Engineer: The target is dihydroorotase from Flavobacteriaceae: MKTTIFTLLMCCFLSFSNYSQIASDQVKVGDTFTIAKVKMDNYEHIKFPRKNFIIKRGGIATYQNIVNQKVEITSLEEKKDGKIEATIQLKNGKYFFKSHKYIKVNLDEALKEKELI

The starting nanobody, numbered sequentially like the target, is: EVQLVESGGRLVRTGGSLRLSCAASGFTDDILSMGWFRQAPGKEREVVAAIGLYLGWTTHASFVKGRFTISRDNAKNTVYLQMNSLKPEDTAVYYCAASKRGFTLKEEDFLYWGQGTQVTVSS

Analyst: Every structure and binding effect discussed here is computed rather than measured.

Engineer: Would L55Y with G56Y hurt the binder's grip on the target?

Analyst: Yes, predicted binding weakens greatly. In CDR2, L55 rests against target I84, L107 and D108, while G56's backbone hydrogen-bonds to target Q26. Two bulky rings may crowd this site, but the candidate has no reliable pose to confirm that.

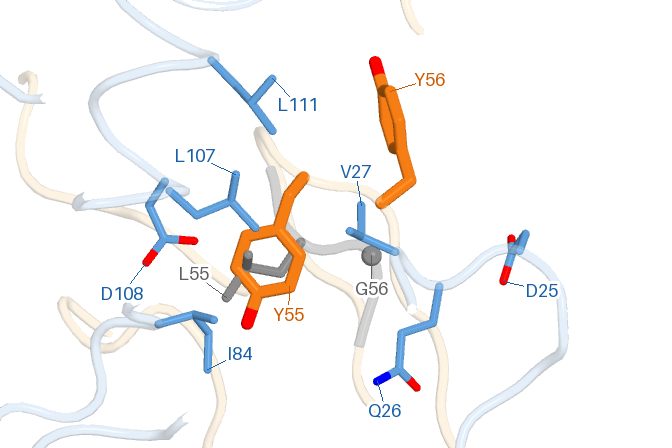
L55Y and G56Y near target Q26, I84 and L107, with old side chains gray, new ones orange and target residues blue. Here and below, any dashes link polar atoms that lie close in one sampled model; the discussion ignores those that don't recur across predictions.

Engineer: How do you rate L32D with L55P?

Analyst: Very harmful, most likely. CDR1's L32 lies against target K83, and L55 shares a backbone hydrogen bond with target V27. The new contacts are uncertain, but aspartate removes hydrophobic surface, and proline could distort the loop's backbone.

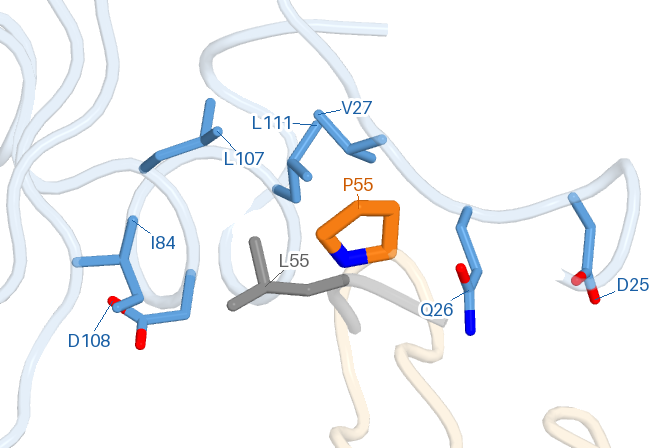
L55P overlaid on the earlier pose, near target V27, I84 and L107.

Engineer: Would D29Y, L32D and L55P together make a stronger or weaker binder?

Analyst: Much weaker than the running best, by prediction. D29 normally makes a backbone hydrogen bond to target K112. Tyrosine there does not rescue the previous pair, and with no dependable pose its own effect is unclear.

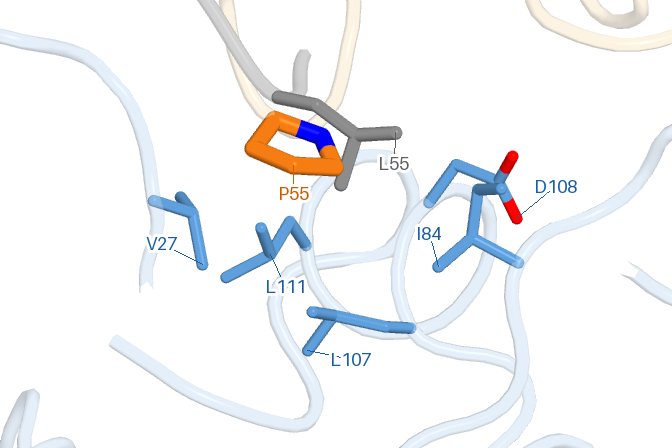
L55P on the earlier pose, beside target V27, D108 and L111.

Engineer: I need a binder at least as good as the running best. Does T58H with T59I and F103V clear that bar?

Analyst: No, it is predicted to fall short. T58 hydrogen-bonds to target Q26, T59 has no stable partner, and F103 only grazes target E78 and G82. Losing the T58 hydroxyl may matter, but the replacements cannot be placed reliably.

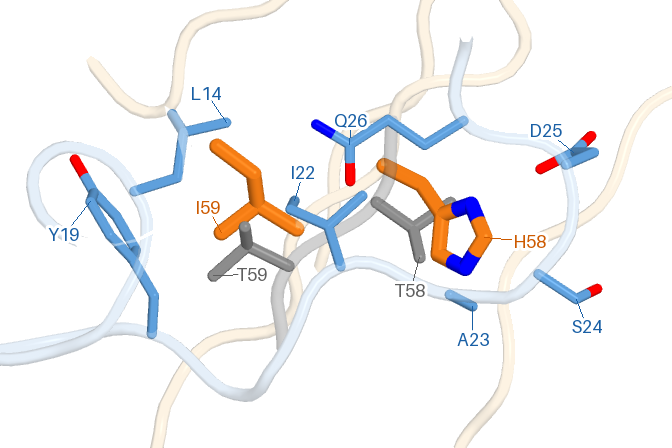
T58H and T59I near target Y19, I22 and Q26.

Engineer: Is binding worse or better with D30N, Y54M and K100E?

Analyst: Far worse, as modelled. Y54 leans on target K112, K100 brushes target K83, and D30 makes no lasting contact. Removing the aromatic face beside that first lysine is a plausible cost, though the new arrangement is unresolved.

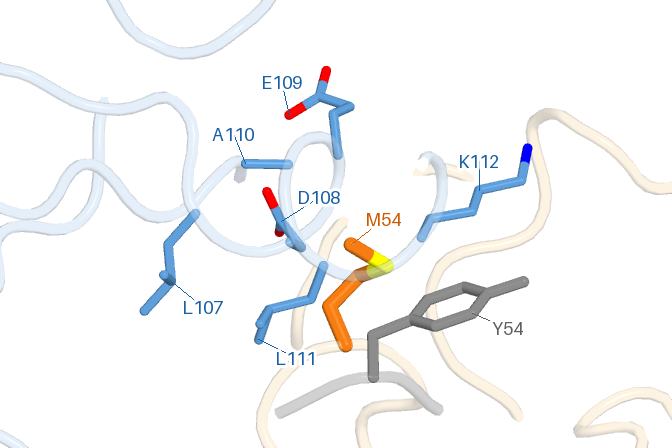
Y54M overlaid on the earlier pose, near target D108 and K112.

Engineer: Would G56L, G102S and L105T hurt the grip?

Analyst: No, they are predicted to improve it, making this the running best. In CDR3, S102 keeps glycine's backbone bond with target G82. It adds hydrogen bonds to target D108 and the backbones of G82 and I84, and nestles against I84. L56 gives up glycine's bond to target Q26 for glancing contacts, while position 105 stays unengaged.

The pose shifts, costing L55 and W57 their bonds to the target V27 backbone, and W57 its contact with target I84. Serine's small hydroxyl probably outweighs those losses, but no candidate isolates it.

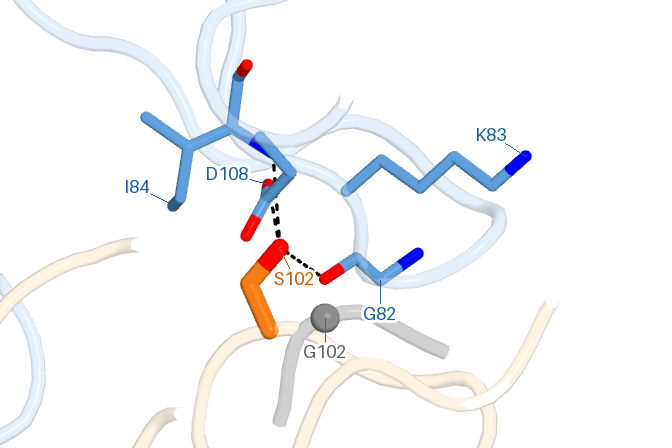
G102S among target G82, K83, I84 and D108.

Engineer: Rate K100R with S102M.

Analyst: Very harmful, the prediction says. K100 only skims target K83, and arginine keeps its charge. Suspicion falls more on methionine, which lacks serine's hydroxyl for bonding to target D108, although no trustworthy pose emerges.

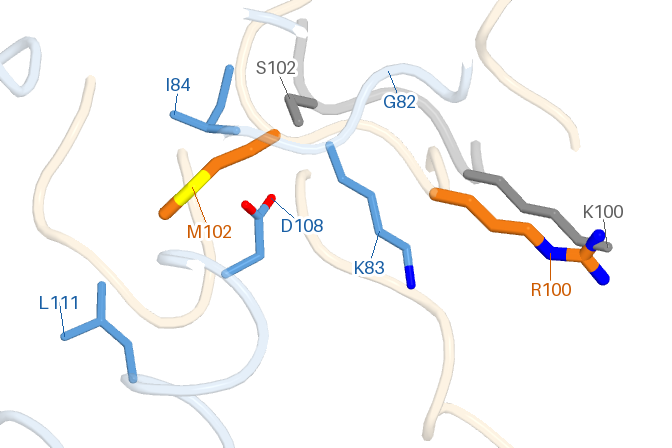
S102M and K100R near target K83, I84 and D108.

Engineer: With D29R, Y54S and T58N, is the binder stronger or weaker?

Analyst: Much weaker, as computed. D29 and Y54 both engage target K112, while T58 now just grazes target A23. The new contacts are unknown, but arginine could repel the lysine, and serine offers far less packing surface than tyrosine.

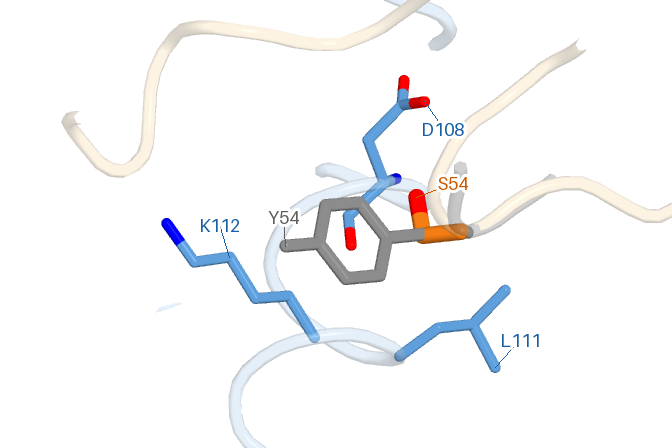
Y54S on the earlier pose, beside target D108, L111 and K112.

Engineer: Does L55Y with S102R at least match the running best?

Analyst: No, it is expected to fall far short. L55 sits among target V27, I84, L107, D108 and L111, and S102 also meets I84 and D108. Enlarging both may overfill this shared patch, though neither replacement has a dependable placement.

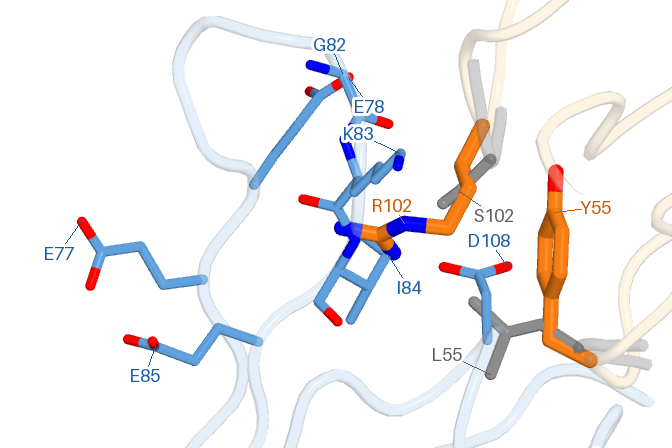
S102R and L55Y overlaid on the earlier pose, near target G82, I84 and D108.

Engineer: Is binding worse or better with R101L and S102M?

Analyst: Far worse in the prediction. In the running best, R101 forms a salt bridge with target E78 and lies against target G82. No clear pose results, but these nonpolar replacements can supply neither that charge nor serine's hydroxyl.

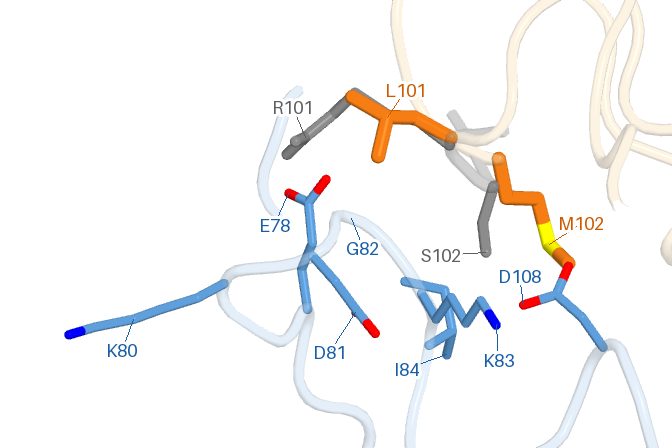
S102M and R101L on the earlier pose, near target E78, G82 and D108.

Engineer: Would L55H with R101Y loosen the binder's hold?

Analyst: Yes, modelled binding drops sharply. Histidine puts a polar ring where leucine meets target V27, I84 and L107, and tyrosine removes the charge paired with target E78. Either could be responsible, as the resulting geometry is uncertain.

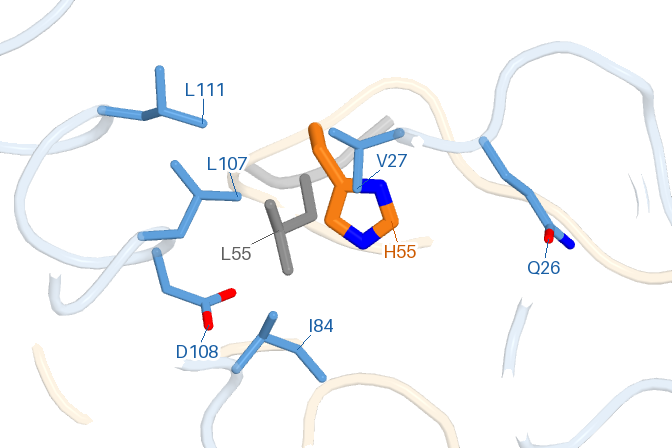
L55H overlaid on the earlier pose, among target V27, I84 and L107.

Engineer: How do you rate K100E with R101S?

Analyst: Very harmful, most likely. K100's contact with target K83 is slight, but R101 supplies the salt bridge. A more negative loop may suit target E78 poorly, though there is no reliable pose to check.

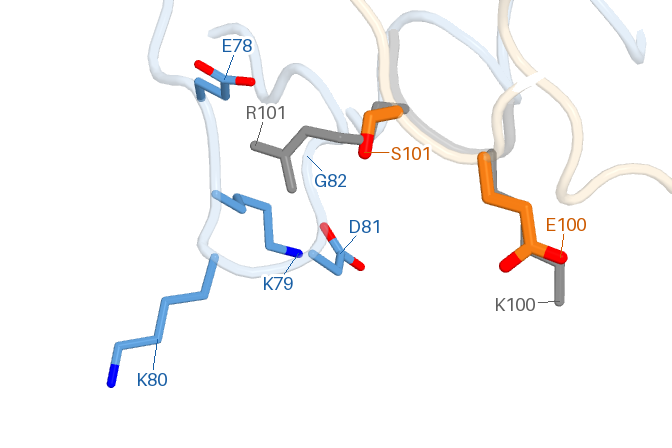
R101S and K100E on the earlier pose, near target E78, D81 and G82.

Engineer: Would you call L56N with W57I stronger or weaker?

Analyst: Stronger, by prediction, and it becomes the running best. N56, like the leucine, makes only light contacts around target D25 and Q26. I57 keeps tryptophan's contact with Q26 and adds hydrophobic target F6 and M10. The pose shifts, L55 regains its backbone bond with target V27, and binder H60 settles against target I22. The gain may reflect this reseating rather than either side chain alone.

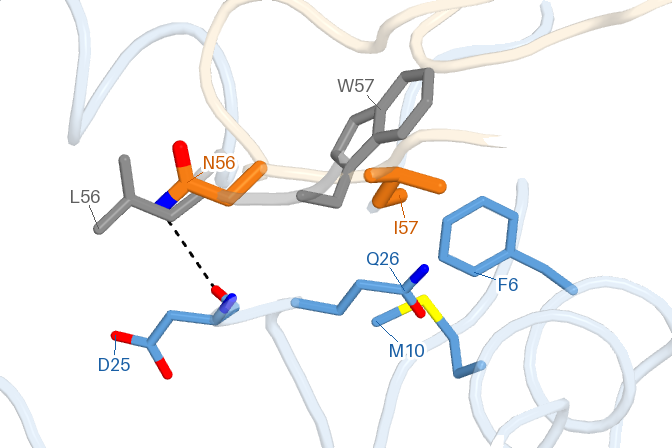
W57I and L56N near target F6, M10, D25 and Q26.

Engineer: Is T58L with S102E at least as good as the running best?

Analyst: No, its predicted binding falls far below. T58 only brushes target Q21, I22 and S24, whereas S102 bonds to target D108. Glutamate could crowd the site and repel that aspartate, but its placement is unresolved.

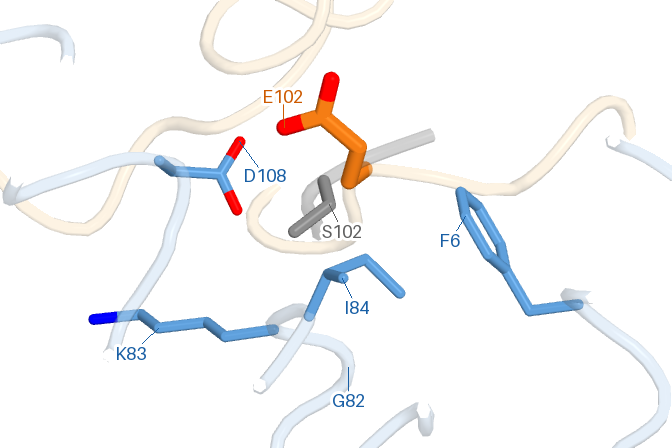
S102E overlaid on the earlier pose, near target G82, I84 and D108.

Engineer: Is binding worse or better with L55T and S102K?

Analyst: Far worse, as computed. Both original residues contact target I84 and D108. With no convincing pose, my inference is that threonine underfills leucine's space, while lysine may be too long despite a charge that complements D108.

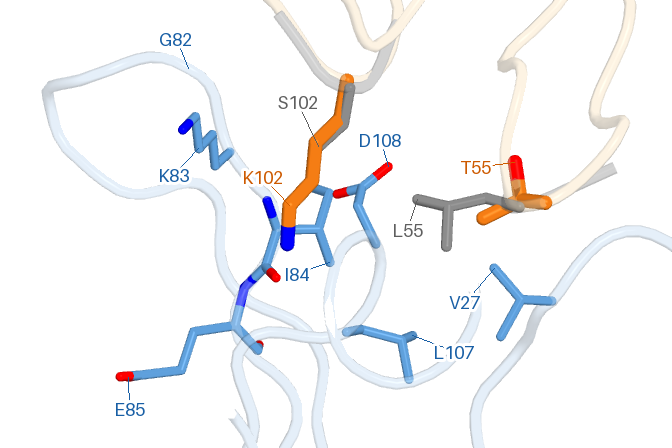
L55T and S102K on the earlier pose, near target V27, I84 and D108.

Engineer: Would G52S with I57W hurt the grip?

Analyst: No, it is predicted to improve, and both substitutions are kept. S52 lightly touches target D108, where glycine had no steady contact. W57 trades isoleucine's contacts with target F6 and M10 for packing against target I84 and a hydrogen bond to the target V27 backbone, retaining Q26. Binder H60 loses its packing against target I22. Tryptophan's ring can both pack and donate a hydrogen bond, which may help here. However, the earlier candidate that removed it also improved, so its value may depend on its neighbours.

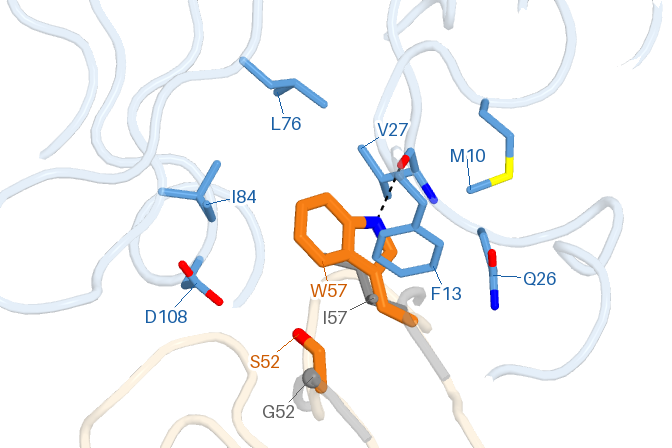
I57W and G52S near target Q26, V27, I84 and D108.

Engineer: Which design is best overall?

Analyst: That last candidate, with a confidently modelled interface and far better predicted binding than the start. It carries G52S, G56N, G102S and L105T, with W57 restored: EVQLVESGGRLVRTGGSLRLSCAASGFTDDILSMGWFRQAPGKEREVVAAISLYLNWTTHASFVKGRFTISRDNAKNTVYLQMNSLKPEDTAVYYCAASKRSFTTKEEDFLYWGQGTQVTVSS

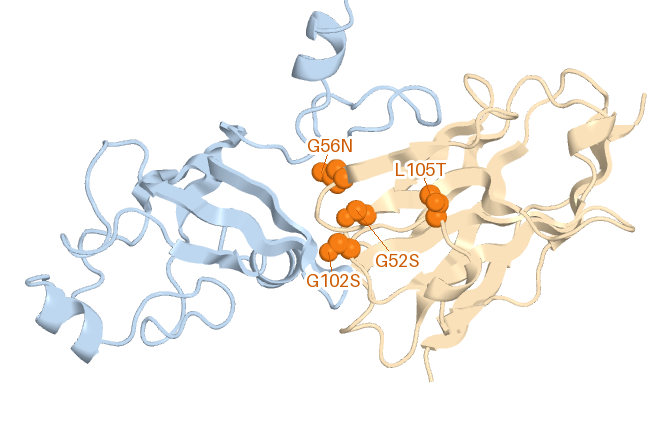
The final complex, with the target pale blue, the binder pale orange and side chains that differ from the start as orange spheres.

Engineer: What does this target want from a binder?

Analyst: The predictions favor leucine at 55, against target V27, I84 and L107, and a small hydrogen-bonding serine at 102, engaging target G82, I84 and D108. Around them, they favor positive R101 beside target E78, acidic D29 and aromatic Y54 at target K112, and L32 against target K83. Polar N56 and the W57 ring bond to the target backbone at D25 and V27, respectively.

They disfavor long side chains at 102, rings or polar residues at 55, and losing the charge at 101 or the ring at 54. Every candidate combines substitutions, so these preferences for single positions remain inferences.